Side-chain edits in an antibody Fv against an HTH arsR-type domain-containing protein

The target, an HTH arsR-type domain-containing protein, was represented by this sequence: MNDQIIRVTRALNHPIRIQILYYLNDNQKSSVNNLVKQFDVSQPAISRHLRILEEAKLVKSEQVKQERYYSLEDKHVIKILDVLRRHVNEDF

The starting antibody Fv had these heavy-chain and light-chain sequences: VH: QVQLQESGPGLVKPSETLSLTCTVSGFSVTSASIHWVRQAPGKGLEWLGVINPDRDTLYNTPFTSRLTISVDTSKNQFSLKLSSVTAADTAVYYCARMEEVAFAHWGQGTLVTVSS VL: EIVLTQSPDFQSVTPKEKVTITCRASQSVYLFLHWYQQKPDQSPKLLIKHYNRLESGIPSRFSGSGSGTDFTLTINSLEAEDAATYYCQQSYGLPRTFGQGTKLEIK

The predicted pose of the binder on its target:
Amino acid sequence: MNDQIIRVTRALNHPIRIQILYYLNDNQKSSVNNLVKQFDVSQPAISRHLRILEEAKLVKSEQVKQERYYSLEDKHVIKILDVLRRHVNEDF
Amino acid sequence: QVQLQESGPGLVKPSETLSLTCTVSGFSVTSASIHWVRQAPGKGLEWLGVINPDRDTLYNTPFTSRLTISVDTSKNQFSLKLSSVTAADTAVYYCARMEEVAFAHWGQGTLVTVSS
Amino acid sequence: EIVLTQSPDFQSVTPKEKVTITCRASQSVYLFLHWYQQKPDQSPKLLIKHYNRLESGIPSRFSGSGSGTDFTLTINSLEAEDAATYYCQQSYGLPRTFGQGTKLEIK
């Protein structure tokens, strides 16, 4: 449990990975090629970000014809991010 | 220390091609994206486009037919070409680099005037 | 494309006063809203990234706040050197877009 929580928090510790999660929440799923265009980073960089998110079980993939599509594993991570955003807007 | 510096001719005639370079240091040109942003006199900032480390480009919609962004790794230079210019393309042109998706580094800018 | 609308366009302010500048996005940009300062004949300078993270070397009188579509830049106790134009910019969507700018002058 502690190791998996640490893996999730490490996966969230990058602004592009946070953007990917919100993008997938808004758009249901996306191909690697579309994410490359959306975030203006290289395909190896996007693939590395997606691997980190997938290893943390925050996203999942499926093969459709010649493209791999990614989607959220579930919406729990979005609830976590929303709570974190609410927290940082408070005076604590 | 990341440094960016734009250079170019300053004056370009209408219908011709505007050509600028951005010379960089303090980072590998193969590992970073470079963005171009312009600002017409007295106006706001306008994002033109980006070249990624894998040489893919993305251009803002109004410029897709006229804009070319490229890189020469042997010279540590990025280039911008804007074809068929008009007076509306008169602006200060900046190259900029993102860190954590914010524009943390900007060149000093170079004014390009389009005039007969 | 995501439109950013700043308010006000222009403000004349007395030193030591508190200044607020707002930026409204046409859709949620989540955390991915940044603020820049630009003085005459200078390049933009990053002040705040990710809506509320102060960039290194920026005075603590600058702060940012907001939520998704509504963002605020605050200058607590304005100084004469803060006379400039301020821009918000979003990096959630493509194309990247800037607000139209807010010019601050010192009375």

The site was mostly helical. One stretch of the target, from His14 to Asn27, mixed nonpolar residues such as Pro15 and Ile18 with the rings of Tyr22 and Tyr23 and the polar Gln19 and Asp26. Another ran from Asn33 through Lys37, Gln38 and Phe39 into a loop at Asp40 and Val41. Target Arg85, Val88 and Asn89 completed the surface.

Residues are numbered sequentially along each chain, not by an antibody convention. All structures and outcomes here were predicted by computation, and none was tested in an experiment. Each mutant was made from the best design so far, called the current lead. The starting Fv, which held that role first, could not be placed reliably on the target.

Mutant 1. Light-chain Y51S + Y92P replaced tyrosines in CDR-L2 and CDR-L3 whose contacts were unknown. The reading was a probable loss in predicted affinity, and the starting Fv remained the current lead. The mutant had no dependable pose either, so contacts could not explain the result. Removing two rings, or constraining a loop with proline, may have contributed.

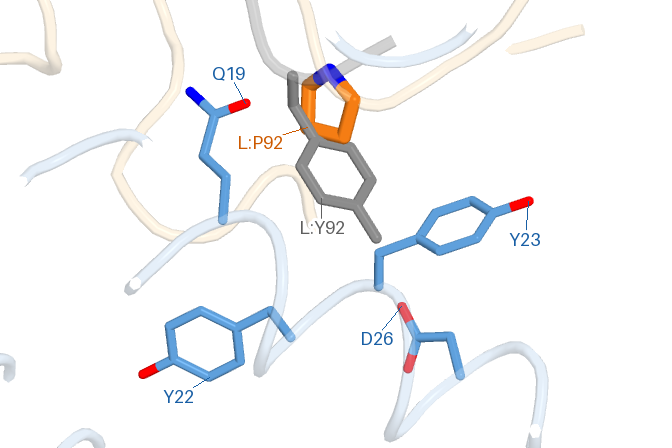
Light-chain Y92P is shown near target Gln19, Tyr22, Tyr23 and Asp26, with the old side chain gray, the new one orange and target residues blue, as in every close-up. Only one of the repeated predictions is pictured each time, with dashes for its possible hydrogen bonds; a bond that most other predictions lack is treated as absent in the text.

Mutant 2. Light-chain Y92A + R96Y changed two CDR-L3 residues, again without known partners. In short, binding was predicted to be worse, and both edits were dropped. The pose stayed uncertain, and the cost could not be divided between the lost ring and the lost positive charge.

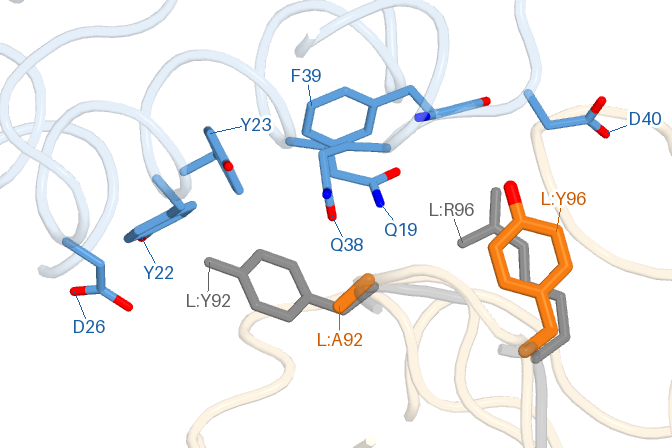
Light-chain Y92A + R96Y is shown with target Gln19, Tyr22, Tyr23, Asp26 and Gln38 to Asp40.

Mutant 3. Light-chain N52K + R96I added a positive charge to CDR-L2 and removed one from CDR-L3, at positions with no established contacts. Set against the current lead, the mutant was inferior in computed binding and was discarded. No trustworthy pose emerged to suggest why.

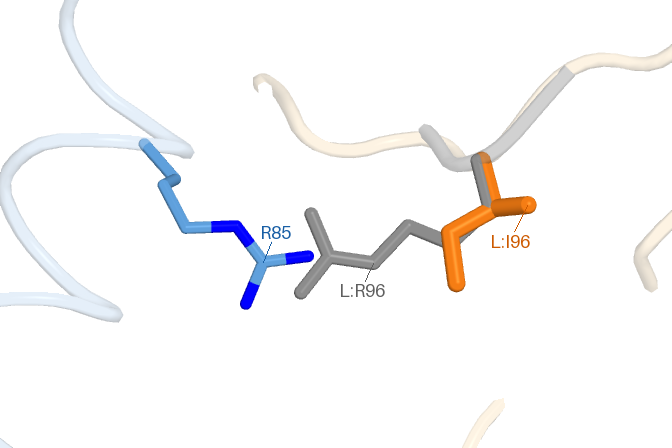
Light-chain R96I is shown near target Arg85, with the earlier Fv superimposed on the mutant's pose.

Mutant 4. Heavy-chain D54I exchanged a CDR-H2 aspartate, whose contacts were unknown, for a branched hydrocarbon. Relative to the current lead, the edit was predicted to benefit binding, and it was kept. The Fv now took a credible pose, with heavy-chain Ile54 against target Asn33, Val36 and Lys37. A neutral side chain probably suited the valine and the lysine's hydrocarbon stem better than a carboxylate, which is costly to withdraw from water.

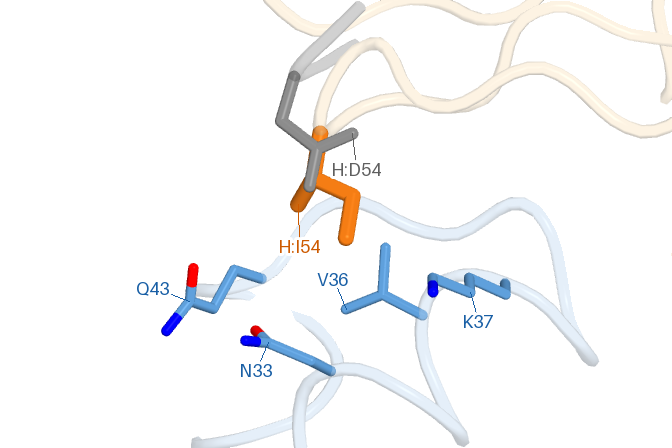
Heavy-chain D54I is shown with target Asn33, Val36, Lys37 and Gln43, with the earlier Fv superimposed on the mutant's pose.

Mutant 5. Heavy-chain N52W + light-chain F32A enlarged a CDR-H2 asparagine that grazed target Lys37 and Asp40, and trimmed a CDR-L1 phenylalanine that rested on target Ile18 and Gln19. The mutant outperformed the current lead in the predictions and replaced it. Heavy-chain Trp52 lay against target Lys37 and hydrogen-bonded to its backbone and to Asp40, although heavy-chain Pro53 lost its packing with target Val36, Asp40 and Ser42. Light-chain Ala32 only brushed target Gln19, while light-chain Leu31 settled onto target Ile18. The indole's broad face and bonding capacity offered one explanation and the roomier CDR-L1 another, but the two could not be separated.

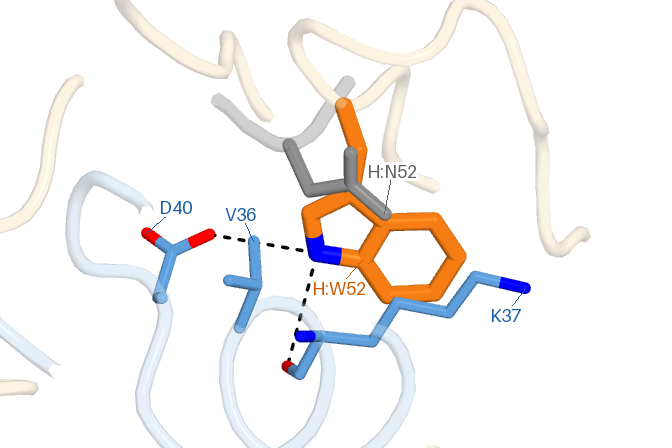
Heavy-chain N52W is shown with target Val36, Lys37 and Asp40.

Mutant 6. Heavy-chain I54Q + V101S put polar groups in place of the isoleucine touching target Lys37 and a CDR-H3 valine touching target Phe39. The calculation pointed to a probable gain in affinity, and both edits were carried forward. Heavy-chain Ser101 hydrogen-bonded to the backbone of target Phe39, while heavy-chain Gln54 only skimmed target Asn33, Val36 and Lys37. Heavy-chain Trp52 lost its bond to target Asp40. Satisfying a backbone group with a small hydroxyl may have outweighed the losses, though neither edit was tested alone.

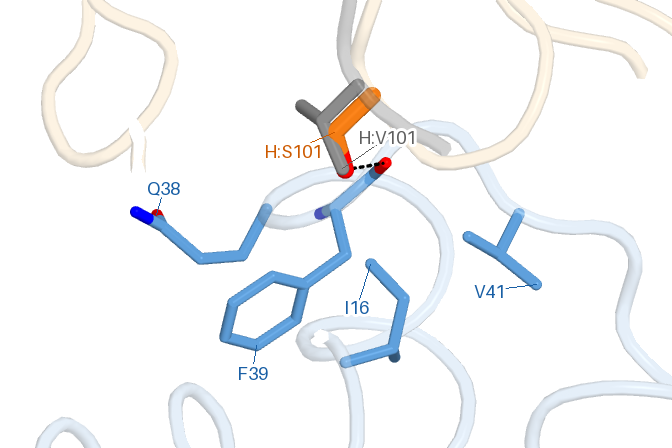
Heavy-chain V101S is shown with target Ile16, Gln38, Phe39 and Val41.

Mutant 7. Heavy-chain Q54W placed a large ring where glutamine had lightly touched target Asn33, Val36 and Lys37. Put briefly, worse binding was expected, and the glutamine stayed. The tryptophan did pack against target Val36 and Lys37, so closer contact was not enough. Its bulk may have been awkward at a position that had accepted the smaller isoleucine and glutamine.

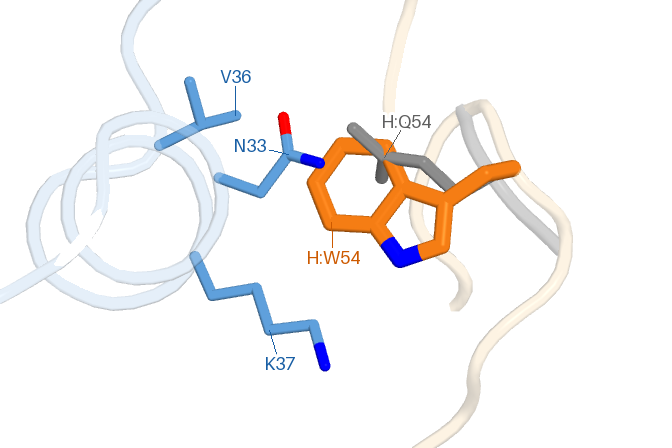
Heavy-chain Q54W is shown with target Asn33, Val36 and Lys37.

Mutant 8. Light-chain G93E added an acidic side chain to a CDR-L3 glycine that just reached target Gln38. Compared with the current lead, its modelled binding was far inferior, and it was rejected. The Fv could no longer be placed with confidence. Glutamate may have brought too much bulk or charge close to the target helix, but there were no reliable contacts to confirm this.

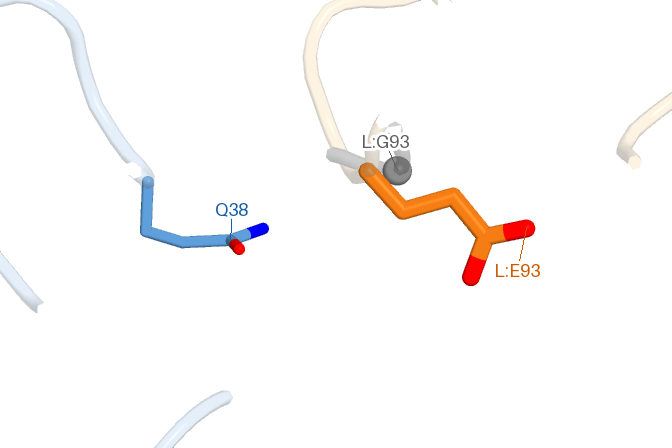
Light-chain G93E is shown beside target Gln38, with the mutant superimposed on the earlier design's pose.

Mutant 9. Heavy-chain W52Y + E100G altered the tryptophan that lay on target Lys37 and bonded to its backbone, along with a CDR-H3 glutamate in slight contact with target His14, Ile16 and Val41. The pair was predicted to be detrimental, and the current lead stood. The tyrosine preserved both interactions with target Lys37, and the glycine grazed only Ile16. Light-chain Leu94 gained packing against target Gln38, but light-chain Arg96 lost its bond to the target Lys37 backbone. Either the smaller ring or a more flexible CDR-H3 lacking the glutamate could have been responsible.

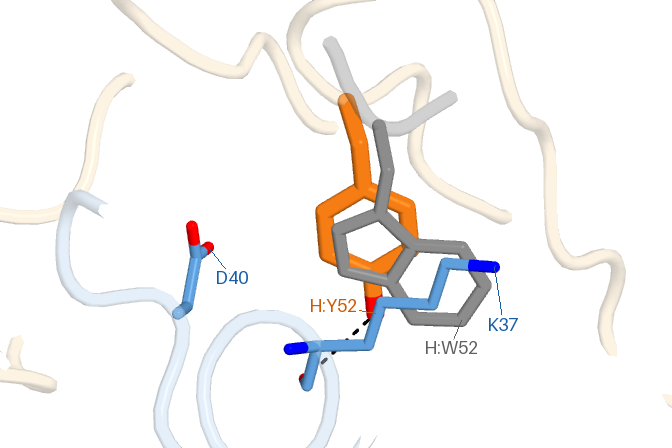
Heavy-chain W52Y is shown with target Lys37 and Asp40.

Mutant 10. Light-chain Y30I replaced a CDR-L1 tyrosine that leaned on target Tyr22 and hydrogen-bonded to Asp26. The Fv bearing it was predicted to underperform the current lead and was set aside. Isoleucine still met target Tyr22 but had no hydroxyl to offer Asp26, suggesting that nonpolar contact supplied only part of the tyrosine's value.

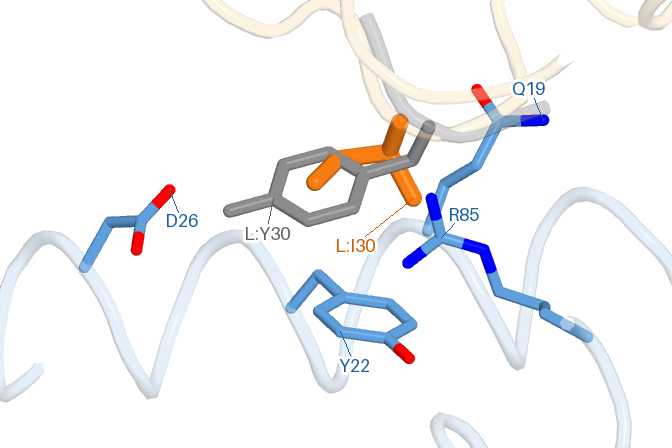
Light-chain Y30I is shown with target Gln19, Tyr22, Asp26 and Arg85.

Mutant 11. Heavy-chain E100Y returned to the glutamate at the fringe of target His14, Ile16 and Val41. The computed verdict was a probable loss in affinity, so glutamate was retained. The tyrosine made only glancing contact with target His14 and Ile16. Such small differences did not explain the loss, and the glutamate may have mattered through its charge or its influence on the loop.

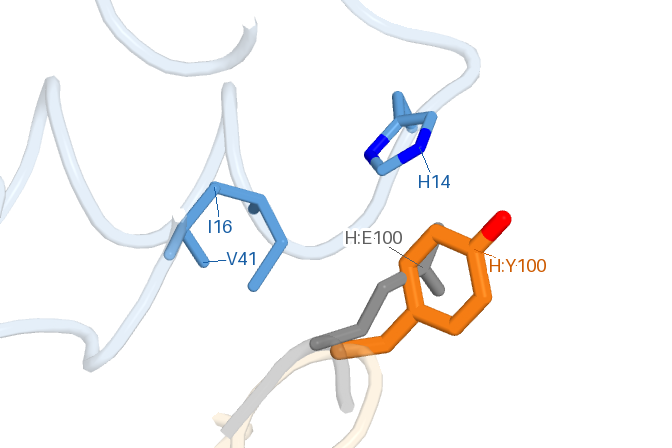
Heavy-chain E100Y is shown with target His14, Ile16 and Val41.

Mutant 12. Light-chain L31T + A32M changed the leucine resting on target Ile18 and the adjacent alanine that brushed target Gln19. In short, much worse binding was predicted, and neither edit was kept. The threonine hydrogen-bonded to target Gln19 but gave up Ile18, while the methionine pressed against target Gln19 and Phe39. The new contacts apparently did not compensate for uncovering a hydrophobic residue, crowding the loop, or both.

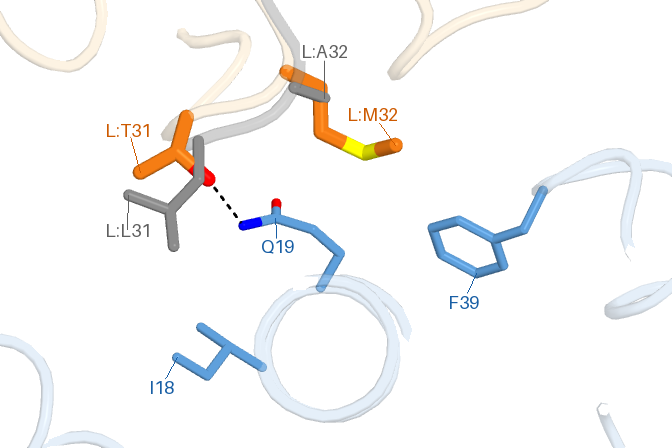
Light-chain L31T + A32M is shown with target Ile18, Gln19 and Phe39.

Mutant 13. Light-chain G93A added a methyl group to the glycine that grazed target Gln38. Set against the current lead, the mutant was about the same in predicted binding, and glycine remained. Alanine touched target Gln38 just as lightly. Taken with G93E, this suggested tolerance for a small neutral side chain but not a longer, acidic one.

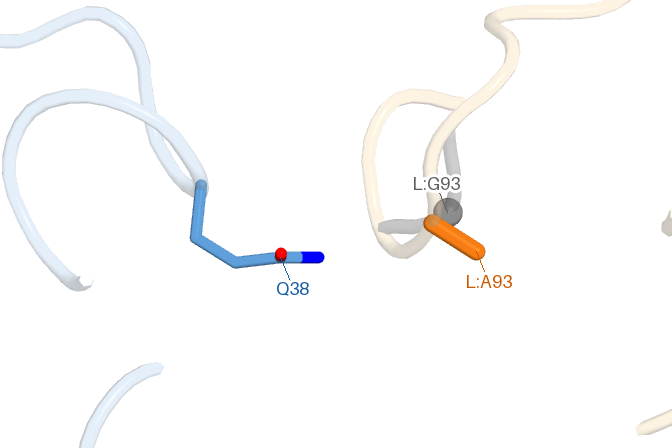
Light-chain G93A is shown beside target Gln38.

Mutant 14. Light-chain R53I replaced a CDR-L2 arginine that lay against target Pro15. The edit was predicted to be beneficial for binding, and the mutant became the current lead. Isoleucine kept the proline contact, although the backbone of light-chain Tyr92 lost a hydrogen bond to target Gln38. A compact hydrocarbon probably matched the nonpolar proline ring better than a flexible, charged side chain did.

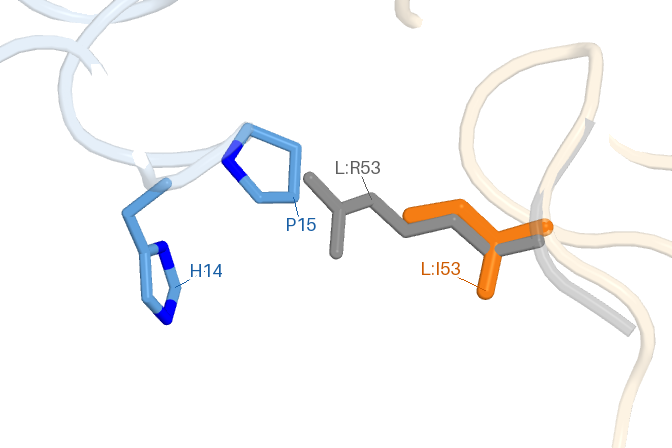
Light-chain R53I is shown with target His14 and Pro15.

Mutant 15. Light-chain R96T shortened the CDR-L3 arginine that hydrogen-bonded to the backbone of target Lys37 and Gln38 and formed a salt bridge with Asp40. This Fv underperformed the current lead in the calculation and was not kept. Threonine made no lasting contact with the target. Light-chain Tyr92 regained its backbone bond to target Gln38 and light-chain Leu94 packed there too, while light-chain Leu31 lost its packing with target Gln19. Arginine's reach and charge probably mattered because the end of this target helix presented backbone carbonyls beside an acidic residue.

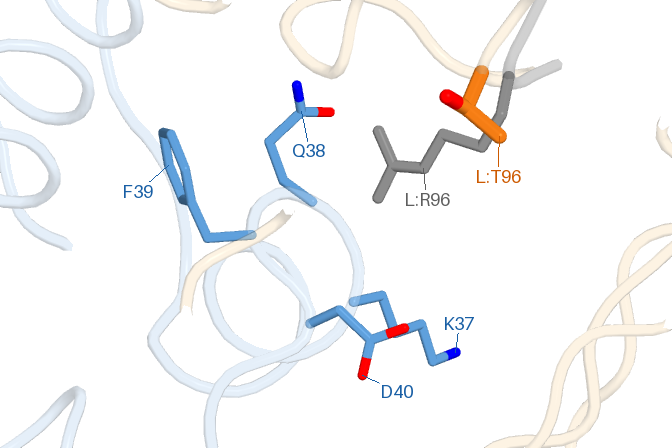
Light-chain R96T is shown with target Lys37, Gln38, Phe39 and Asp40.

Mutant 16. Heavy-chain W52K exchanged the indole lying on target Lys37 for a flexible, positive side chain. The reading was a large loss in predicted affinity, and tryptophan stayed. No reliable pose remained to inspect. Plausibly, the edit both removed a broad packing surface and brought like charges together.

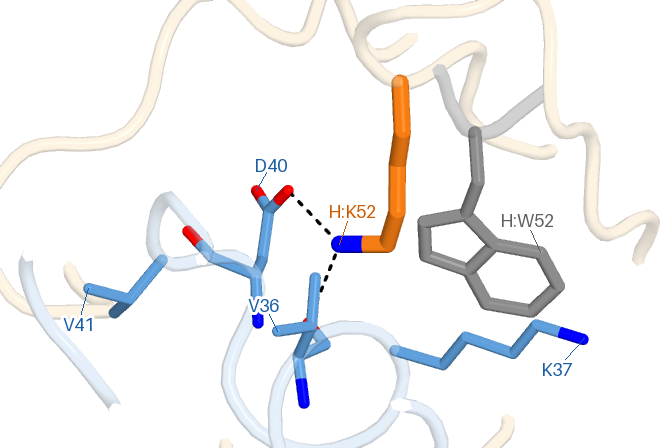
Heavy-chain W52K is shown with target Val36, Lys37, Asp40 and Val41.

Mutant 17. Light-chain Y30M replaced the tyrosine that now packed against target Tyr22 and Asp26 and hydrogen-bonded to the latter. Put briefly, far worse binding was expected, and the current lead was unchanged. Methionine retained only the contact with target Tyr22. Target Gln19 gained a hydrogen bond with light-chain His50 but lost one with the light-chain Leu31 backbone, and light-chain Tyr92 no longer rested on target Tyr23. As with Y30I, the missing bond to target Asp26 was a likely cause, perhaps compounded here by the disturbed neighbours.

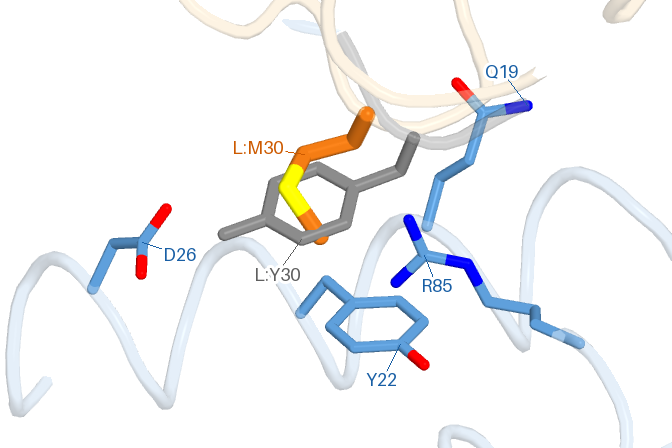
Light-chain Y30M is shown with target Gln19, Tyr22, Asp26 and Arg85.

The best design overall was mutant 14, which differed from the start by heavy-chain N52W + D54Q + V101S and light-chain F32A + R53I. It had a confidently modelled interface and was predicted to bind far better than the starting Fv.

Its sequences were: VH: QVQLQESGPGLVKPSETLSLTCTVSGFSVTSASIHWVRQAPGKGLEWLGVIWPQRDTLYNTPFTSRLTISVDTSKNQFSLKLSSVTAADTAVYYCARMEESAFAHWGQGTLVTVSS VL: EIVLTQSPDFQSVTPKEKVTITCRASQSVYLALHWYQQKPDQSPKLLIKHYNILESGIPSRFSGSGSGTDFTLTINSLEAEDAATYYCQQSYGLPRTFGQGTKLEIK

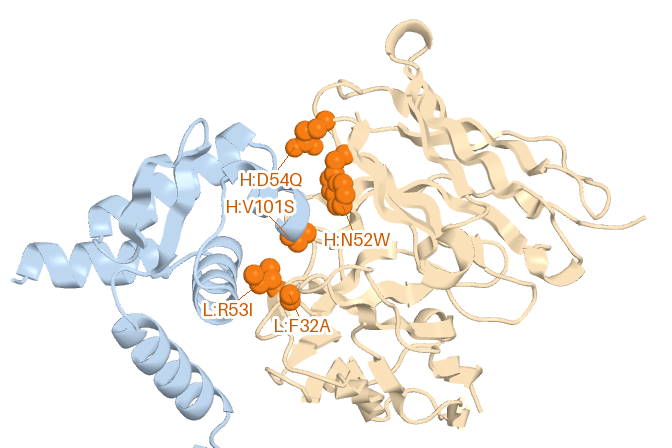
The whole final complex is shown with the target pale blue, the Fv pale orange and the side chains that differ from the start as orange spheres.

Around target Lys37 to Asp40, the predictions favored aromatic packing combined with polar groups able to reach the backbone. Heavy-chain Trp52 covered target Lys37, and heavy-chain Asp56 paired with its charge. Light-chain Arg96 engaged both the target backbone and Asp40, while heavy-chain Ser101 bonded to the backbone of target Phe39. Heavy-chain Ser33 and His35 also hydrogen-bonded to target Asp40, with heavy-chain Met98 packed alongside, although these residues, like heavy-chain Asp56, were never varied.

Along target Pro15 to Asp26, the predictions favored nonpolar surfaces and tyrosines. Light-chain Tyr30 and Tyr92 met target Tyr22 and Tyr23 respectively, and each hydrogen-bonded to Asp26. Branched hydrocarbons suited light-chain position 31, over target Ile18, and position 53, over target Pro15. With weaker support from paired edits, a small residue was preferred at light-chain position 32 and a neutral, medium-sized one at heavy-chain position 54.

The predictions disfavored removing the tyrosine at light-chain position 30 or the arginine at 96, and placing glutamate at 93, where glycine or alanine sufficed. In the heavy chain, they weighed against lysine at 52, tryptophan at 54 and tyrosine in place of Glu100. On this surface, added bulk alone was a poor guide, and the preferred side chains generally matched the shape and hydrogen-bonding needs of the patch they faced.